Scientist: A loop phenylalanine stands out at this site on flavodoxin, along with a helical stretch carrying a proline and two more phenylalanines.

The target is: MKTIIVYESTHHGNTKKLVDAIAAAHHVAIIDVTAAARADLSQYETIGIASGVAFGKLYAASEAFVAEGLPEGKNVFFLYTCGKDSGKYADKVSALAEQKNCRVLGVYGCLGYDTYGPFRFIGGIAKGHPNSEDVAQAVAFVGNILKNK

The starting 94-residue minibinder is: MSKIKKKIEKLDNGNLALVLKVEDDVDLEEVKKAIVLFELFLIDNDYDYSNGVSMYVIIEFPDGEEFFPEEDGINSDEELEEFFEKLKEKVKNR

Predicted complex (target, then binder):
Amino acid sequence: MKTIIVYESTHHGNTKKLVDAIAAAHHVAIIDVTAAARADLSQYETIGIASGVAFGKLYAASEAFVAEGLPEGKNVFFLYTCGKDSGKYADKVSALAEQKNCRVLGVYGCLGYDTYGPFRFIGGIAKGHPNSEDVAQAVAFVGNILKNK
Amino acid sequence: MSKIKKKIEKLDNGNLALVLKVEDDVDLEEVKKAIVLFELFLIDNDYDYSNGVSMYVIIEFPDGEEFFPEEDGINSDEELEEFFEKLKEKVKNR
């Protein structure tokens, strides 16, 4: 399964930490979301989208990539980091991917140190995350995606 | 320092707004605390973020004047900063 992860990571590098560990453990390519918007991704069978969360949604470039840049008919999966997990942050982008005839293989979310929006007024939330267990679970999640193709 | 009276109001589009009834000399740090608690409340109640809905904050002054500079709510750090810059100026002039 030829796989690339399109990532958007700002602030504390939470999402990059997951993506780097995944790329070290598995044979997957990684690409920044702004570069991915200009790239030909047709060679990949599976496309992961990895982003932080702010104001109840994935970061703007990641949402735009799913809406406009994601090729049709691909297998996809989502990873996100958040200050407090609603369990629903990938629902909208999953629906958009399915409208493009993509198959959503799974979603993984974990905490990440978050100073975005109002949380900056209290010095942040979820300090110490992603921790080593969060990272290990992200690596295992992608391993299962790659194994179950 | 003045106490802030808090109310959550349901908007016609189904979203919630945080309505803060303040005094003319309101402490903006108390407004910030109220907004943090509102964010946590929205997340805990699974309210509206799945539809891409903005944070709505309305300040009511004692004379009945309302302050809500963003008709579509607050959607970014830049808009949150702008909200507080405008509110600070409003409070300063009362």
């Amino acid at each position: 399964m030829k796989t690339i992860i399109v990532y958007e990571s700002t602030h504390h590098g939470n999402t990059k930490k997951l993506v780097d560990a995944i790329a070290a453990a598995h044979h997957v390519a990684i690409i920044d979301v702004t570069a991915a918007a200009r790239a030909d991704l047709s060679q990949y069978e599976t496309i992961g989208i990895a982003s932080g969360v702010a104001f109840g949604k994935l970061y703007a470039a990641s949402e735009a990539f799913v809406a406009e840049g994601l090729p049709e008919g691909k297998n996809v999966f989502f990873l996100y980091t958040c200050g407090k997990d609603s369990g629903k942050y990938a629902d909208k982008v999953s629906a958009l991917a399915e409208q493009k005839n993509c198959r959503v293989l799974g979603v993984y979310g974990c905490l990440g140190y978050d100073t975005y929006g109002p949380f900056r007024f209290i010095g942040g939330i979820a300090k110490g995350h992603p921790n080593s267990e969060d990272v290990a679970q992200a690596v295992a999640f992608v391993g299962n995606i790659l194994k179950n193709k | 320092m003045s106490k802030i009276k808090k109310k959550i109001e349901k908007l016609d589009n189904g979203n919630l707004a945080l309505v803060l009834k303040v005094e003319d000399d309101v402490d903006l740090e108390e407004v910030k605390k109220a907004i943090v608690l509102f964010e946590l409340f929205l997340i805990d109640n699974d309210y509206d973020y799945s539809n891409g809905v903005s944070m709505y904050v309305i300040i009511e002054f004692p004379d009945g004047e309302e302050f809500f500079p963003e008709e579509d709510g607050i959607n970014s750090d830049e808009e949150l900063e702008e909200f507080f810059e405008k509110l600070k100026e409003k409070v300063k002039n009362r």

How do they meet?

Colleague: Every structure and binding effect here is computed, not measured. The binder's first and second helices cover target Pro118, Phe119, Phe121 and Ile122. Binder carboxylates pair with target Lys84, Lys88 and Arg120, and binder Tyr49 rests against the target loop at Phe55 and Gly56.

Scientist: Should the binder mutant p.Ile43Arg + p.Asp44Glu, in the first helix, be considered a gain-of-binding variant?

Colleague: No, it is predicted to lose binding, so the starting design stays. Ile43 packs against target Lys84 and Asp44 forms a salt bridge with it, whereas the mutant has no reliable placement. Arginine may repel that lysine, though the longer acid could also fit poorly.

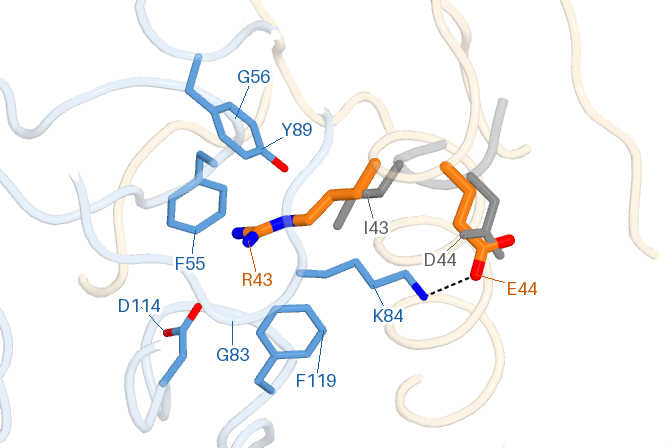
Binder p.Ile43Arg + p.Asp44Glu near target Lys84 and Tyr89, with old side chains gray, new ones orange and target residues blue. In every panel, a dashed line is a polar contact in that particular model; a bond that most other predictions lack is treated as absent in the text.

Scientist: What does p.Tyr49Phe + p.Glu81Asp, in a loop and the second helix, do to complex formation?

Colleague: The prediction favors it, making this the running best. Without its hydroxyl, residue 49 keeps target Gly56 but leaves Phe55, which binder Met55 now touches. The shorter Asp81 keeps the salt bridge to target Arg120 without packing against it. Neither replacement can take sole credit.

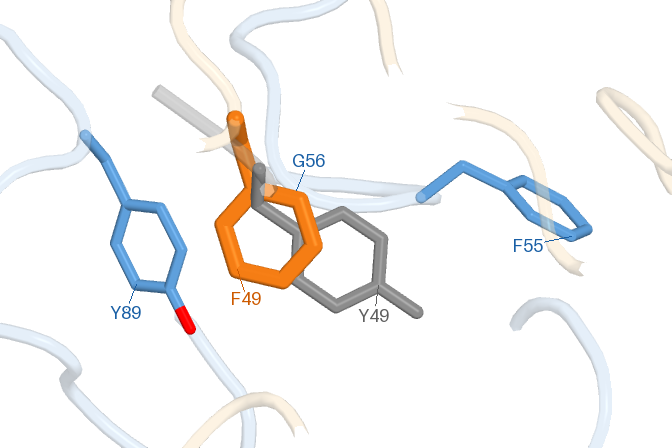
Binder p.Tyr49Phe beside target Phe55, Gly56 and Tyr89.

Scientist: Does p.Phe49Tyr + p.Asp77Tyr compromise recognition?

Colleague: Yes, severely in the prediction, and the mutant's placement is uncertain. In the running best, second-helix Asp77 hydrogen-bonds to the backbone of target Gly117 and pairs with Arg120. Tyrosine cannot supply that charge. It seems the likelier culprit, since the starting design accommodates Tyr49.

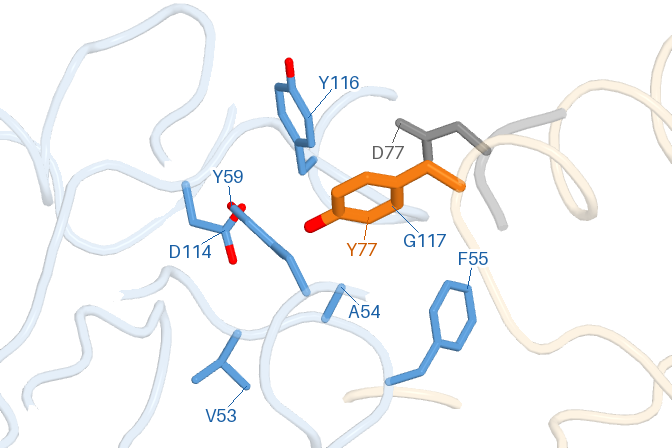
Binder p.Asp77Tyr near target Phe55, Tyr116 and Gly117.

Scientist: Should I expect p.Lys32Trp + p.Val36Met + p.Glu39Val + p.Ile43Tyr to boost binding?

Colleague: No, expect a steep decline, with no dependable docking. These first-helix positions span the target from Phe121 and Ile122, across Pro118 and Phe119, to Lys84 and Ser86. Three side chains grow, which may crowd that face.

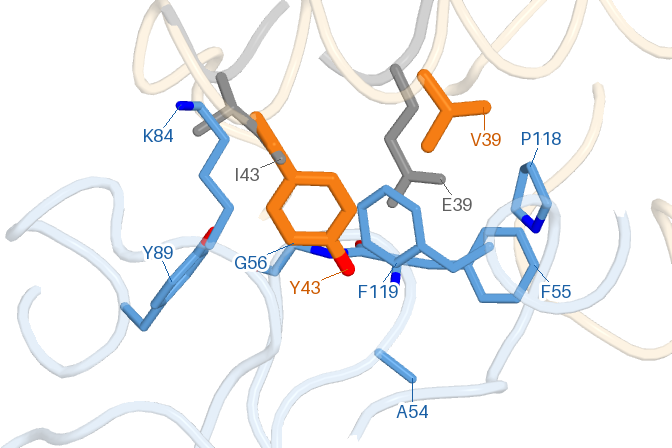
Binder p.Ile43Tyr and p.Glu39Val, overlaid on the earlier pose, near target Lys84, Pro118 and Phe119.

Scientist: Is p.Glu39Leu + p.Asn51Asp a gain-of-binding variant?

Colleague: Yes, it gains predicted binding and becomes the running best. Leu39 covers target Pro118 and Phe119 as glutamate does, but probably benefits from bringing no charge to those nonpolar rings. Loop residue 51, previously without a lasting contact, now brushes target Lys57 and may contribute too.

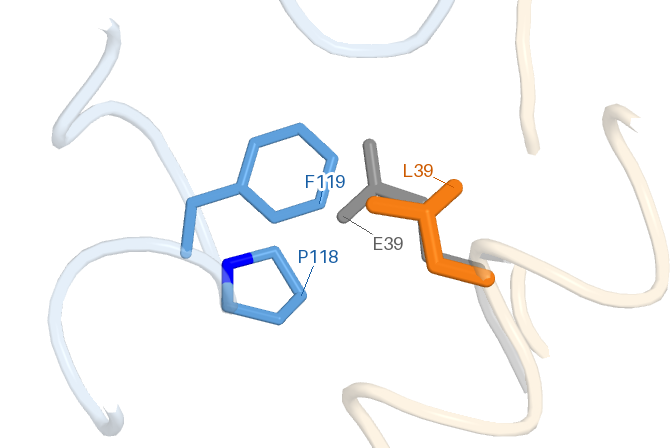
Binder p.Glu39Leu beside target Pro118 and Phe119.

Scientist: Predict how p.Lys32Leu + p.Leu42Val + p.Asp77Pro + p.Asp81Ala affects complex formation.

Colleague: It is strongly disfavored in the model, which cannot settle on an arrangement. Both acids pairing with target Arg120 disappear, and proline may disturb the second helix. In the first helix, Lys32's packing on target Phe121 is also at stake, while Leu42 has no regular target partner.

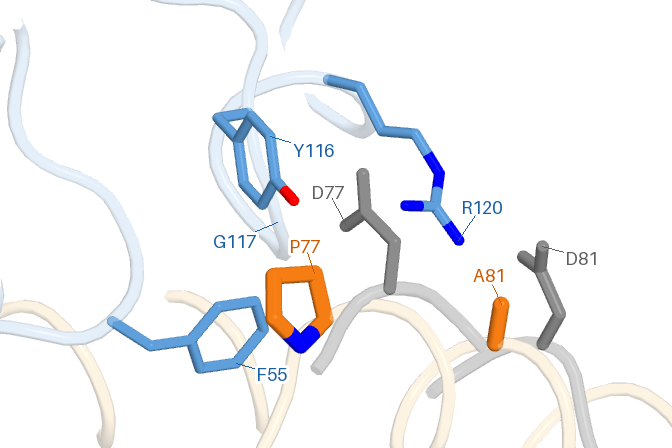
Binder p.Asp77Pro and p.Asp81Ala, overlaid on the earlier pose, near target Gly117 and Arg120.

Scientist: Does p.Val36Thr + p.Ile43Ala + p.Phe49Trp + p.Leu80Ile impair recognition?

Colleague: Yes, predicted recognition drops sharply, leaving no trustworthy complex. Val36 and second-helix Leu80 both touch target Pro118 and Phe121, where added polarity or different branching may fit badly. Alanine shortens the reach toward target Lys84, and tryptophan enlarges a ring lying against Gly56, Ser86 and Tyr89.

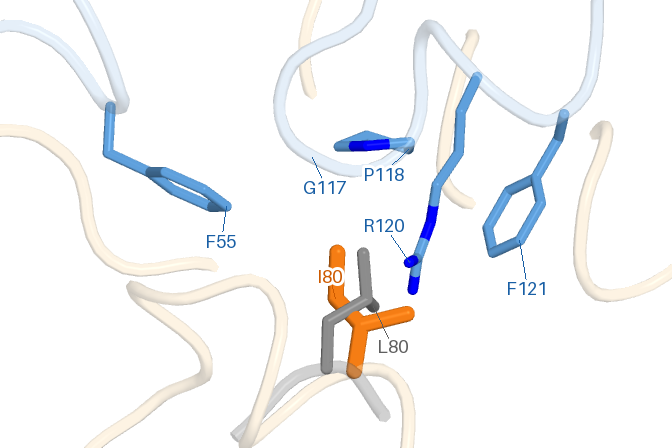
Binder p.Leu80Ile near target Gly117, Pro118 and Phe121.

Scientist: Would p.Leu40Gly + p.Ile43Met + p.Asp51Tyr + p.Met55Lys boost binding?

Colleague: No, a large decline is expected, and the binder's position is unresolved. Glycine removes the side chain covering target Lys84 and Phe119 and may loosen the first helix. Lysine puts charge where binder loop residue Met55 meets target Phe55 and Pro118. The effects of the other two replacements cannot be separated out.

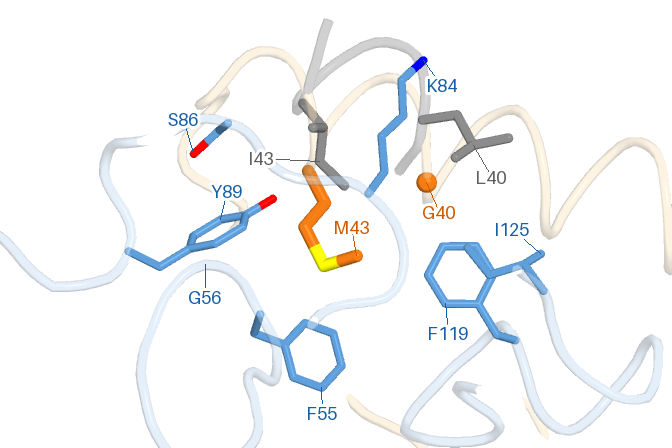
Binder p.Ile43Met and p.Leu40Gly near target Lys84, Ser86 and Phe119.

Scientist: Should p.Leu37Glu + p.Leu39Tyr + p.Phe49Tyr + p.Phe68Glu count as gaining binding?

Colleague: Yes, the prediction is a gain, and this is now the running best. Tyr39 keeps target Pro118 and Phe119, reaches Phe55 and hydrogen-bonds to its backbone. A ring with a polar tip plausibly suits this junction of nonpolar side chains and loop backbone, although it is not tested alone. Tyr49 only grazes target Gly56, and positions 37, in the first helix, and 68, in a loop, have no persistent target contact before or after.

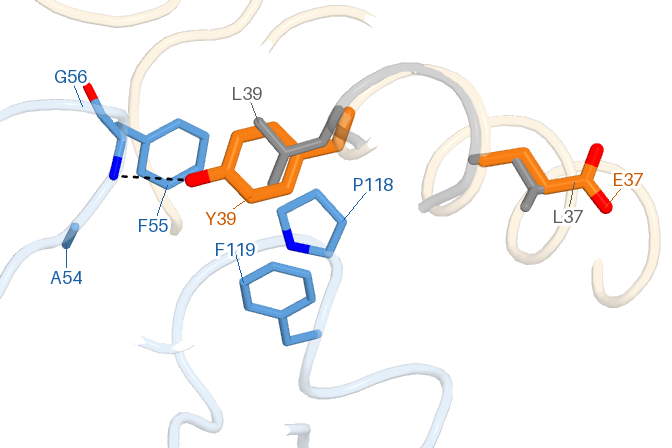
Binder p.Leu39Tyr and p.Leu37Glu, shown with target Phe55, Pro118 and Phe119.

Scientist: How does complex formation respond to p.Leu80Asp + p.Asp81Glu?

Colleague: It is predicted to be heavily disfavored, with no credible docking. Aspartate puts charge where Leu80 packs against target Gly117, Pro118 and Phe121. That is probably the larger cost, since Glu81 pairs with target Arg120 in the starting design.

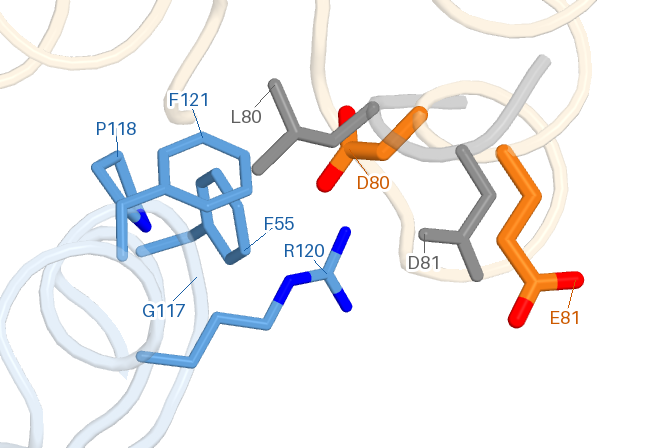
Binder p.Leu80Asp and p.Asp81Glu, overlaid on the earlier pose, near target Pro118, Arg120 and Phe121.

Scientist: Is recognition compromised by p.Tyr39Ser + p.Asn75Thr?

Colleague: Yes, the model has it weakening. Serine loses both the hydrogen bond and the packing with target Phe55, and scarcely reaches Pro118 and Phe119. Loop residue 75 skims Phe55 either way, so the missing ring is the likely cause, even though binder Met55 picks up contact with Phe55.

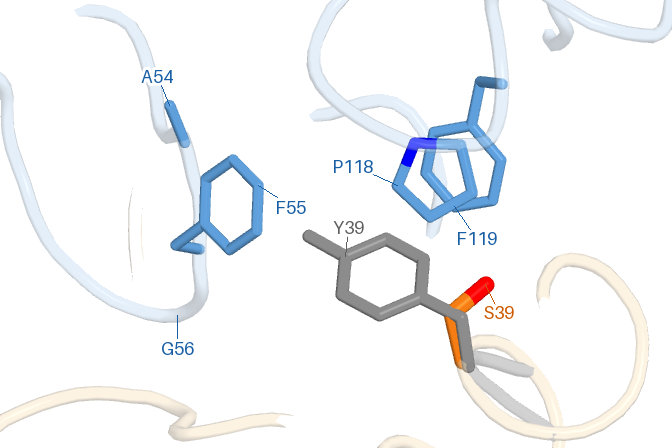
Binder p.Tyr39Ser near target Phe55, Pro118 and Phe119.

Scientist: Can I expect a boost from p.Tyr39Val + p.Ser50Ala + p.Glu68Asn + p.Asn75Thr?

Colleague: No, expect a large decline. Valine keeps target Pro118 and Phe119 but loses Phe55. The three loop replacements change little directly, and binder Asp51 even gains a salt bridge to target Lys92. The contacts do not explain why this fares worse than the serine mutant.

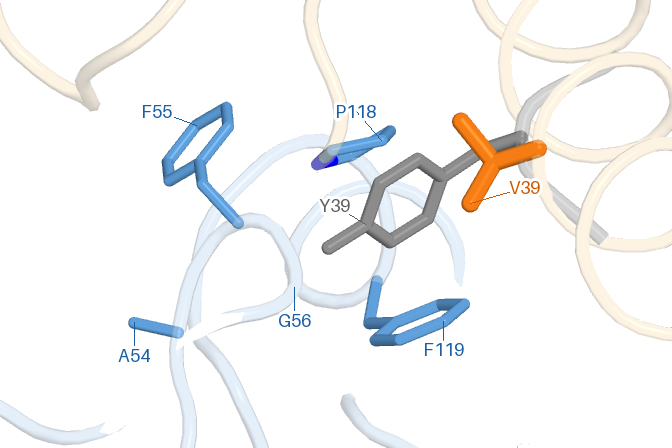
Binder p.Tyr39Val near target Phe55, Pro118 and Phe119.

Scientist: Is p.Lys32Glu + p.Asp44Val + p.Val53Leu + p.Asp81Gly a gain-of-binding variant?

Colleague: No, it loses predicted binding. Residue 32 still meets target Phe121, and loop residue 53 keeps its packing and backbone hydrogen bond with target Phe55. However, Val44 and Gly81 give up the salt bridges to target Lys84 and Arg120, which probably accounts for the loss.

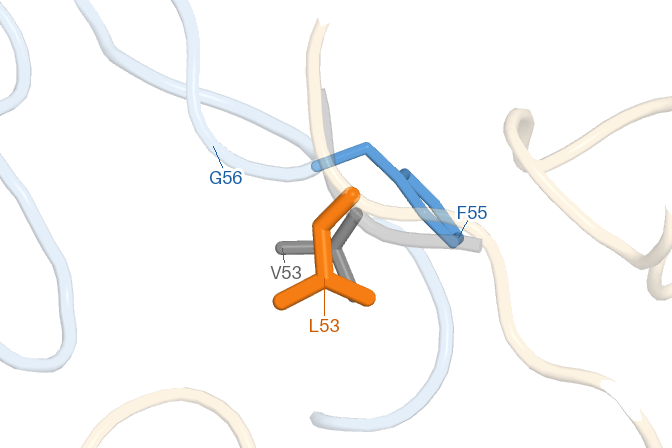
Binder p.Val53Leu beside target Phe55 and Gly56.

Scientist: What is predicted for complex formation with p.Val36Leu + p.Ser50Ala + p.Asp51Ile + p.Leu80Pro?

Colleague: The model strongly disfavors it and offers no firm placement. Proline may distort the second helix where Leu80 covers target Pro118 and Phe121, while Leu36 may crowd the same patch. Ser50 and Asp51 have only glancing contacts with target lysines to lose.

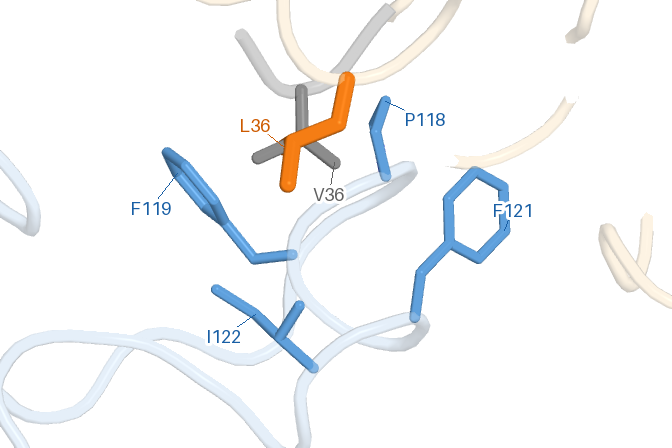
Binder p.Val36Leu near target Pro118, Phe121 and Ile122.

Scientist: Does p.Lys32Tyr + p.Val36Ile compromise recognition?

Colleague: Yes, greatly, according to the prediction. Tyr32 still meets target Phe121, and Ile36 retains Pro118, Phe121 and Ile122. Extra bulk might fit poorly, but the unchanged partners leave the decline unexplained.

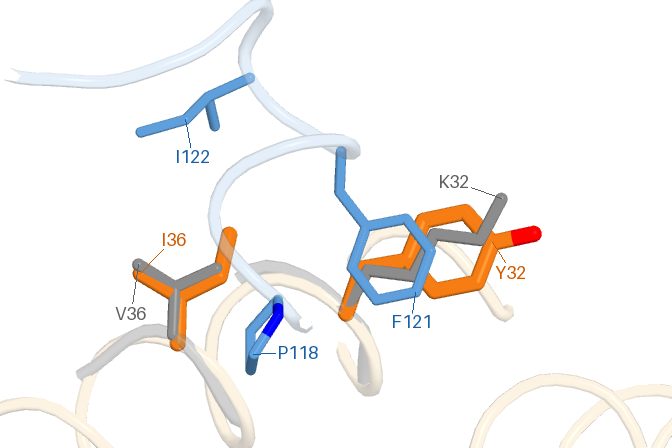
Binder p.Val36Ile and p.Lys32Tyr beside target Pro118, Phe121 and Ile122.

Scientist: Which design comes out ahead overall?

Colleague: The one carrying p.Leu37Glu + p.Glu39Tyr + p.Asn51Asp + p.Phe68Glu + p.Glu81Asp relative to the start, with Tyr49 restored. It is predicted to bind far better, through a confidently modelled interface.

Its sequence is: MSKIKKKIEKLDNGNLALVLKVEDDVDLEEVKKAIVEFYLFLIDNDYDYSDGVSMYVIIEFPDGEEFEPEEDGINSDEELDEFFEKLKEKVKNR

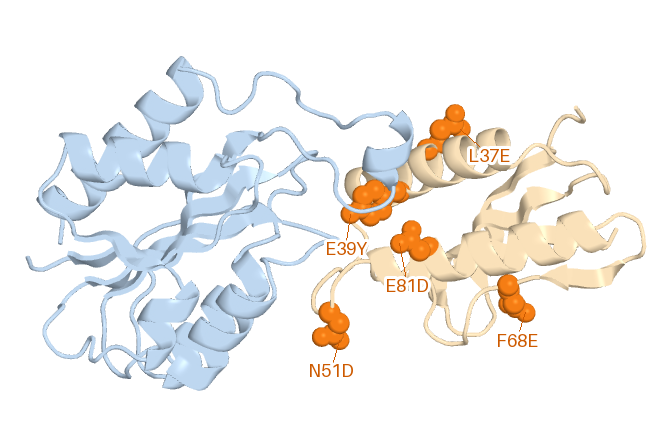
The final complex, with the target pale blue, the binder pale orange and side chains differing from the start as orange spheres.

Scientist: So what does this target want from a binder?

Colleague: The predictions favor nonpolar cover for target Pro118, Phe119, Phe121 and Ile122, supplied by binder Ile35, Val36, Leu40, Met55, Leu80 and Phe84, with Lys32 alongside. They favor tyrosine at binder position 39, linking that patch to target Phe55, whose backbone also bonds to that of binder Val53. Around this core, they favor acids facing the target's positive charges: Asp44 for Lys84, with nonpolar Ile43 beside it, Asp46 for Lys88, and Asp77 and Asp81 for Arg120.

Every mutant combines replacements, so rules for single positions remain inferences. Still, the predictions argue against removing those acids, putting small residues at 39, enlarging 32 and 36 together, placing charge at 55 or 80, or introducing proline into the second helix.